The nanobody described here covers a patch of the universal stress protein from Halobacteriaceae, the target, where several helices meet neighbouring loops. The patch is mixed in character: nonpolar side chains form much of its floor, while arginines and a histidine supply polar and positively charged groups. All structures and outcomes below were computed by a structure prediction model, not measured, and may not reflect real binding.

Target sequence: MYDTVLVPTDGGDAAADGVEHAFDLAAAHDASVHVLSVAAPGMETVAIGGGSVGSMAAANQAASERTADEVVAAAEERGIEATRSVESGLPHRVILSHVRRHDADVVVMGTHGRTGITRALTGSVTERVIRHADVPVIAVRAQD

Starting binder sequence: EVQLVESGGGLVQAGGSLRLSCVASGIDDDLEYMAWYRQPPGNERDWVATIYYDRTLYADSVKGRFTVSRDNAKNTLYLQMNSLEPEDTATYYCWDFDYDIWGQGTLVTVSS

Residues are numbered sequentially along each chain, not by an antibody scheme. In the starting model, binder CDR2 residues Tyr52 and Tyr53 lay against the target's helices, CDR3 residues Trp95 and Phe97 met nonpolar surface, and acidic residues in CDR1 and CDR3 faced target Arg93 and Arg128. This binder was the first template.

The first step tested Tyr53Phe, in CDR2. The position with this variant was simple: it was predicted to bind the target far less well, and the template was kept. Tyr53 had packed on target Leu90, Pro91, His92, Ser124 and Val125, and had hydrogen-bonded to both the backbone and the side chain of His92. The variant had no confidently modelled placement, so its own contacts could not be read. Phenylalanine keeps the ring but lacks the hydroxyl, so the loss of those hydrogen bonds probably contributed.

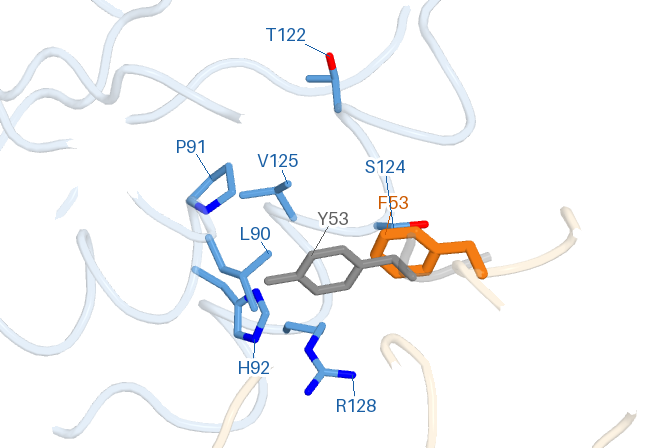
Close-up of Tyr53Phe, with the old side chain in gray, the new one in orange and target residues, including Leu90, His92, Ser124 and Val125, in blue. In every panel, a dashed line is a polar contact in that particular model; only those that persist from model to model count as bonds in the text.

The next step combined Tyr53Leu with Asp98Trp, in CDR3. Under this pair, the predicted affinity of the binder moved sharply downward, and the template stayed as it was. Tyr53 had made the contacts described above, while Asp98 had packed on target Leu90 and Arg93 and formed a salt bridge with Arg93. The model gave no reliable pose for the pair. Leucine cannot replace the tyrosine's hydrogen bonds, nor tryptophan the aspartate's negative charge; either loss may have mattered, and the pair does not separate them.

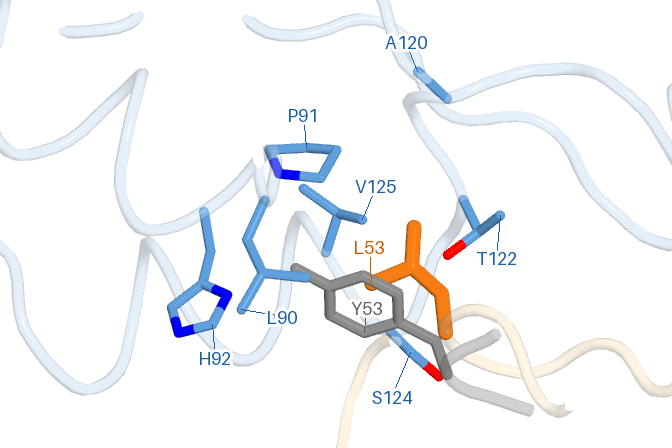
Close-up of Tyr53Leu, laid onto the earlier design's pose, with target Leu90, Pro91, His92, Ser124 and Val125 among the residues drawn.

Tyr53Trp was then built from the same template. Toward the target, it was predicted to be much the weaker binder, and it was not adopted. The tyrosine's packing and its two hydrogen bonds to target His92 were again at stake, and again the new side chain could not be placed with confidence. Tryptophan is aromatic but larger, and it lacks the tyrosine hydroxyl, so aromaticity alone was apparently not enough here.

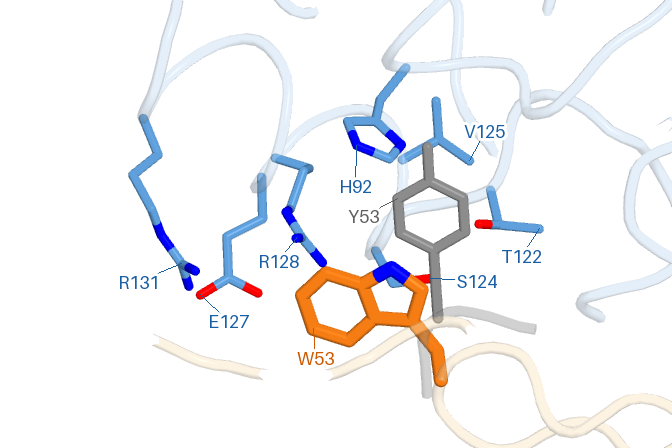
Close-up of Tyr53Trp, with target His92, Ser124, Val125 and Arg128 among the residues drawn.

The following step moved to the adjacent CDR2 residue with Tyr52Trp. With this substitution in place, the binder was predicted to hold the target more loosely, a plain rather than a large loss, and the template did not change. Tyr52 had packed on target Met43, Ala120 and Thr122 and hydrogen-bonded to the backbone of Ala120. No trustworthy pose was obtained for Trp52. The larger side chain, without a hydroxyl, was probably a poor substitute.

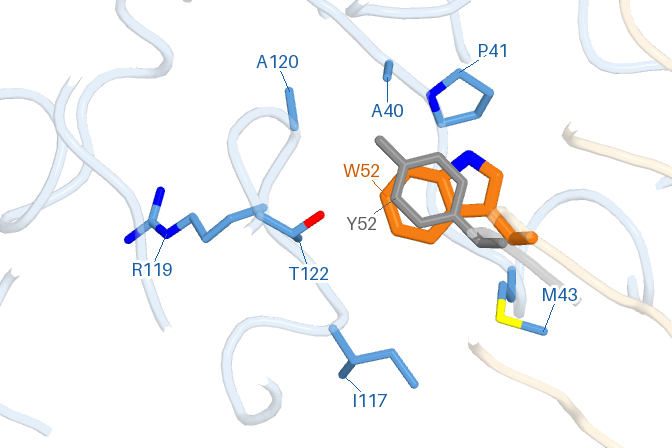
Close-up of Tyr52Trp, with target Met43, Ala120 and Thr122 among the residues drawn.

Two CDR2 substitutions, Tyr53Asp and Arg55Lys, were tested together next. The outcome for this variant was a large predicted loss of binding, and neither change was kept. Besides the contacts of Tyr53, the step altered Arg55, which had packed on target Thr122 and hydrogen-bonded to the backbone of Thr115 and Gly116. The variant's placement was too uncertain to interpret. Aspartate removes the aromatic ring whereas lysine preserves the positive charge, so the change at position 53 looks the more disruptive, though the pair cannot prove it.

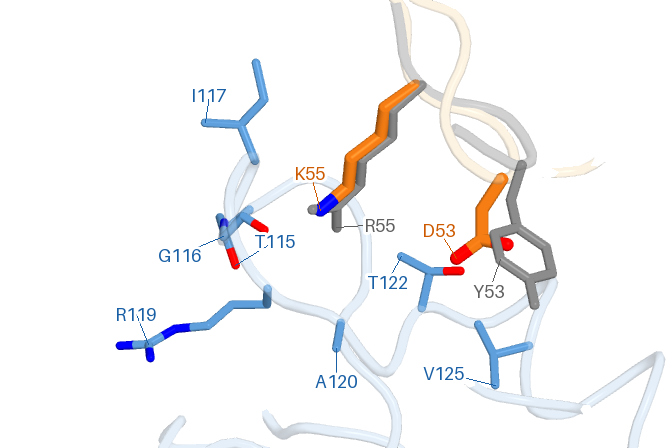
Close-up of Tyr53Asp and Arg55Lys, laid onto the earlier design's pose, with target Thr115, Gly116, Ala120, Thr122 and Val125 among the residues drawn.

Leu57Lys, in CDR2, was combined with Asp98Glu, in CDR3. Under these substitutions, the predicted affinity of the binder moved upward, and both were carried into the new template. Leu57 had packed on target Met43 and Glu44; Lys57 made only slight contact with Met43. Glu98 kept the packing on Leu90 and Arg93 and the salt bridge with Arg93. Elsewhere, binder Tyr33 gained packing on target Leu90 but lost a hydrogen bond to the backbone of Pro41, and Thr50 gained packing on Val46. These mixed changes do not clearly explain the gain, and it cannot be credited to either substitution alone.

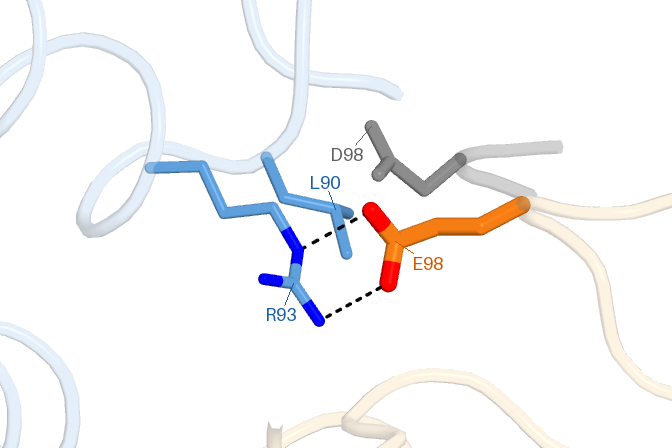
Close-up of Asp98Glu, with target Leu90 and Arg93 drawn.

Asp29Gln, in CDR1, was built from that new template. Toward the target, it was predicted to be the stronger binder, and Gln29 was carried forward alongside Lys57 and Glu98. Asp29 had packed on target Arg93 and formed a salt bridge with it; Gln29 kept the packing but, being uncharged, not the salt bridge. The contacts alone would not have suggested an improvement. Possibly the charge was dispensable because binder Glu98 also faced Arg93.

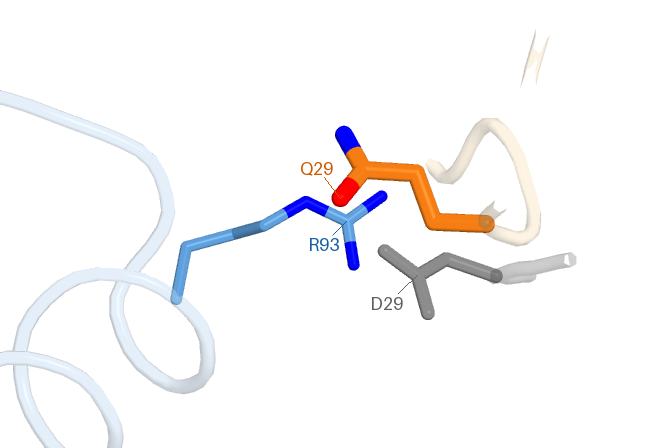
Close-up of Asp29Gln, with target Arg93 drawn.

The next step paired two CDR1 substitutions, Glu32Asp and Tyr33Phe. Once they were introduced, the binder was predicted to bind the target far more loosely, and the template was retained. Glu32 had packed on target His92 and formed a salt bridge with Arg128; Asp32 kept the salt bridge but packed on Leu90 instead. Tyr33 had packed on Pro41, Val46 and Leu90 and hydrogen-bonded to the backbone of Gly42, whereas Phe33 kept only the packing on Val46. Binder Asp30 gained salt bridges with target Arg128 and Arg131, which evidently did not compensate. The missing tyrosine hydroxyl is a plausible cause, but the shorter acid may also have contributed.

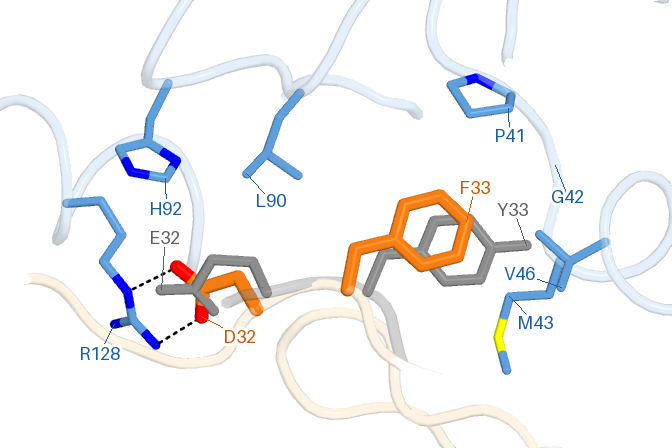
Close-up of Glu32Asp and Tyr33Phe, with target Pro41, Gly42, Val46, Leu90, His92 and Arg128 among the residues drawn.

Tyr52Ile returned to CDR2. The result for this variant was a much weaker predicted interaction, and it was set aside. In the current template, Tyr52 packed on target Pro41, Gly42, Met43, Leu90 and Leu121 and hydrogen-bonded to the backbone of Pro41. Ile52 packed only on Met43. Binder Gln29 and Glu32 also lost their packing on Arg93 and His92, respectively. Isoleucine is nonpolar but has neither ring nor hydroxyl, which fits the loss of both kinds of contact.

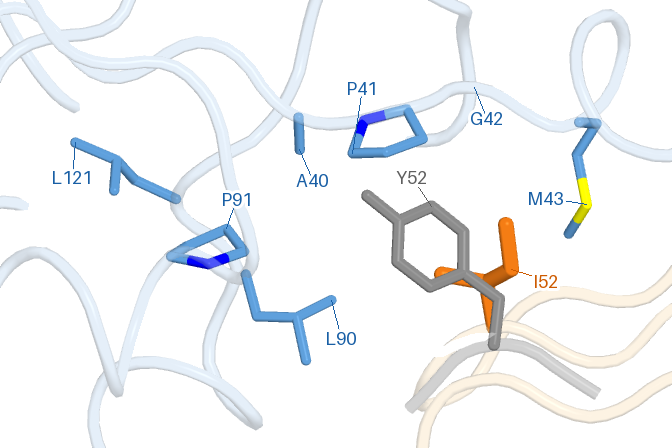
Close-up of Tyr52Ile, with target Pro41, Gly42, Met43, Leu90 and Leu121 among the residues drawn.

Leu31Phe, in CDR1, followed. Under this substitution, the predicted affinity of the binder moved far downward, and Leu31 was kept. Leu31 had made only marginal contact with target Arg93, and Phe31 made no steady contact at all. Binder Tyr52 lost packing on Leu90 and Leu121, and Tyr53 lost packing on Leu121. The larger ring may have disturbed these neighbours, but the contacts do not fully account for so large a loss.

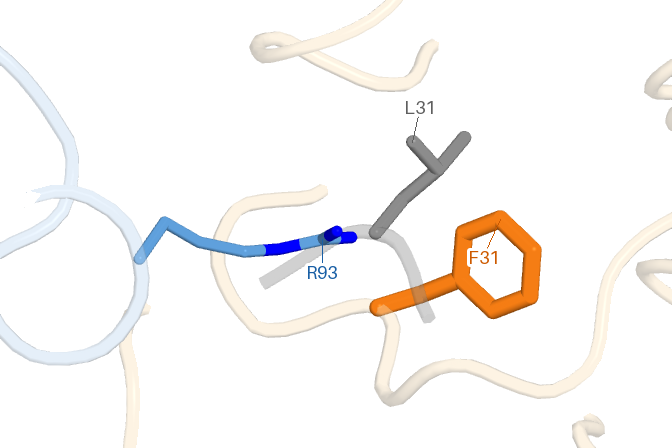
Close-up of Leu31Phe, with target Arg93 drawn.

The Phe97Glu variant, altered in CDR3, was built from the same template. Toward the target, it was predicted to be much the weaker binder, and the template stood. Phe97 had packed on target Pro41, Thr45, Val53 and Leu90; Glu97 retained only a slight contact with Leu90. Binder Tyr33 and Tyr37 also lost hydrogen bonds to the backbone of Gly42 and Val46. A negative charge was probably ill suited to this largely nonpolar site.

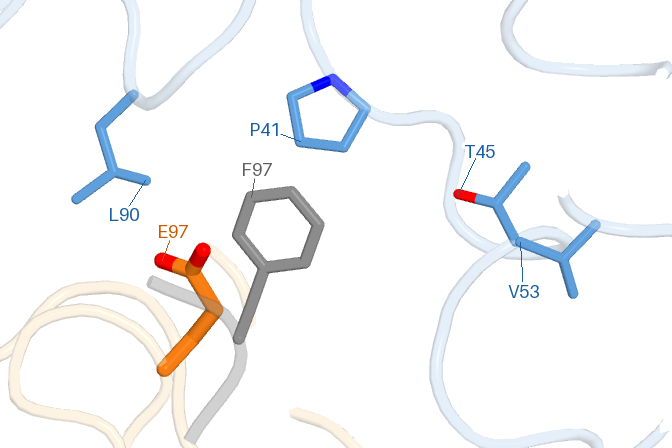
Close-up of Phe97Glu, with target Pro41, Thr45, Val53 and Leu90 drawn.

Tyr33Trp, in CDR1, was next joined to Tyr53Asp, in CDR2. With both in place, the binder was predicted to bind the target far more loosely, and neither was adopted. Tyr33 had contributed packing and its hydrogen bond to the backbone of Gly42; Tyr53 had packed on Pro91, His92, Leu121, Ser124, Val125 and Arg128 and kept both hydrogen bonds to His92. The variant's pose was not dependable. Both substitutions remove a tyrosine hydroxyl, and their separate effects remain unknown.

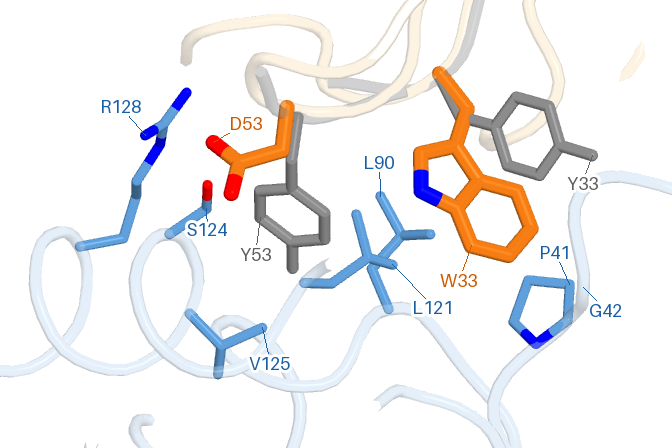
Close-up of Tyr33Trp and Tyr53Asp, laid onto the earlier design's pose, with target Pro41, Gly42, Leu90, Ser124 and Val125 among the residues drawn.

Phe97Trp came next in CDR3. The finding for this variant was predicted binding about equal to the template's, and Phe97 was retained. Trp97 kept the packing on target Pro41 and Leu90 but lost that on Thr45 and Val53, and binder Tyr52 lost its contact with Leu90. Tryptophan is also aromatic and largely nonpolar, which may explain why the exchange was tolerated.

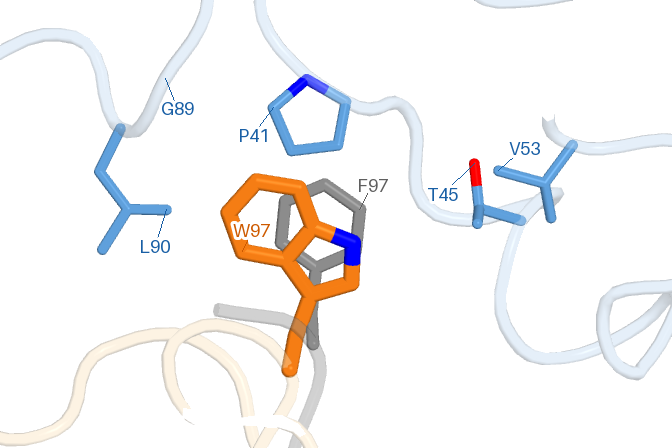
Close-up of Phe97Trp, with target Pro41, Thr45, Val53 and Leu90 among the residues drawn.

The CDR3 substitution Trp95Ser was then examined. Under it, the predicted affinity of the binder scarcely moved, and the template was unchanged. Trp95 had packed only on target Gly50, and Ser95 made no steady contact. Binder Tyr37 exchanged a hydrogen bond to the backbone of Val46 for one to the backbone of Gly50, while Tyr33 lost its bond to Gly42 but gained packing on Val53. The large side chain apparently had little contact to lose.

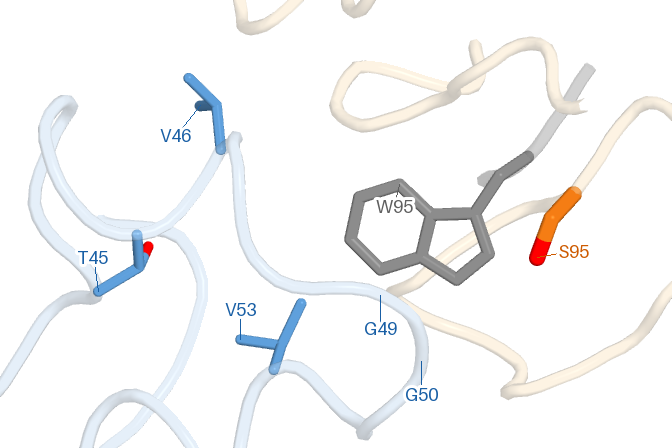
Close-up of Trp95Ser, with target Val46, Gly50 and Val53 among the residues drawn.

Tyr52Trp was also tested together with Phe97Tyr. Toward the target, this variant was predicted to be much the weaker binder, and neither substitution was kept. Trp52 packed on target Ala40 and Met43, losing the hydrogen bond to the backbone of Pro41 and the packing on Leu90 and Leu121. Tyr97 kept Pro41 and Leu90 but lost Thr45 and Val53. Trp52 had also weakened the earlier template, which makes it a likely contributor, but Tyr97 was never tested alone.

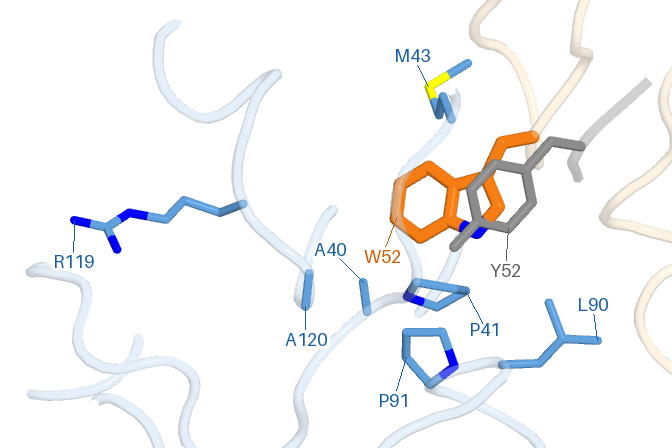
Close-up of Tyr52Trp, with target Ala40, Pro41, Met43 and Leu90 among the residues drawn.

The best design overall was therefore the template carrying Asp29Gln, Leu57Lys and Asp98Glu, predicted to bind far better than the starting binder.

Final binder sequence: EVQLVESGGGLVQAGGSLRLSCVASGIDQDLEYMAWYRQPPGNERDWVATIYYDRTKYADSVKGRFTVSRDNAKNTLYLQMNSLEPEDTATYYCWDFEYDIWGQGTLVTVSS

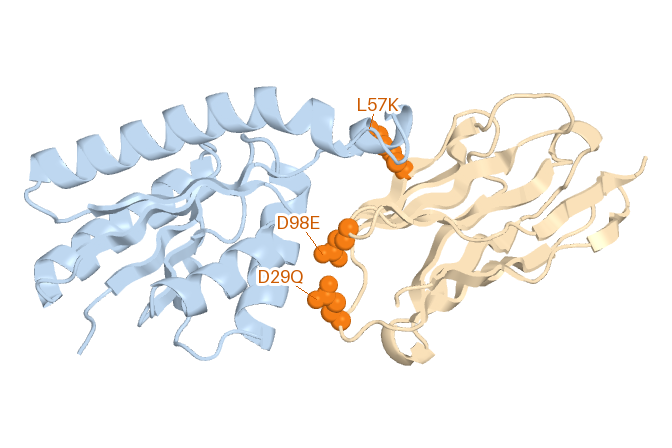
The whole final complex, with the target in pale blue, the binder in pale orange and the side chains that differ from the start as orange spheres.

Taken together, the predictions favored a binder that met this target with tyrosines in CDR2. Position 53 needed both an aromatic ring and a hydroxyl for target His92 and the helix around it: phenylalanine and tryptophan each failed alone, and leucine and aspartate failed in combinations. Position 52 also favored tyrosine over tryptophan or isoleucine. Position 97 called for a nonpolar aromatic side chain against Pro41 and Leu90; phenylalanine and tryptophan were equivalent, glutamate was to be avoided, and tyrosine remained unresolved. At position 98, an acid facing Arg93 was favored, with glutamate part of an improving pair, while uncharged glutamine was preferred to aspartate at position 29. Keeping Glu32, near Arg128, and Tyr33 was the safer choice, although both were changed only in combinations. Leu31 was better left alone despite its marginal contact, whereas position 95 appeared tolerant. Lysine at position 57 was acceptable in the improving pair, but its own contribution is unknown.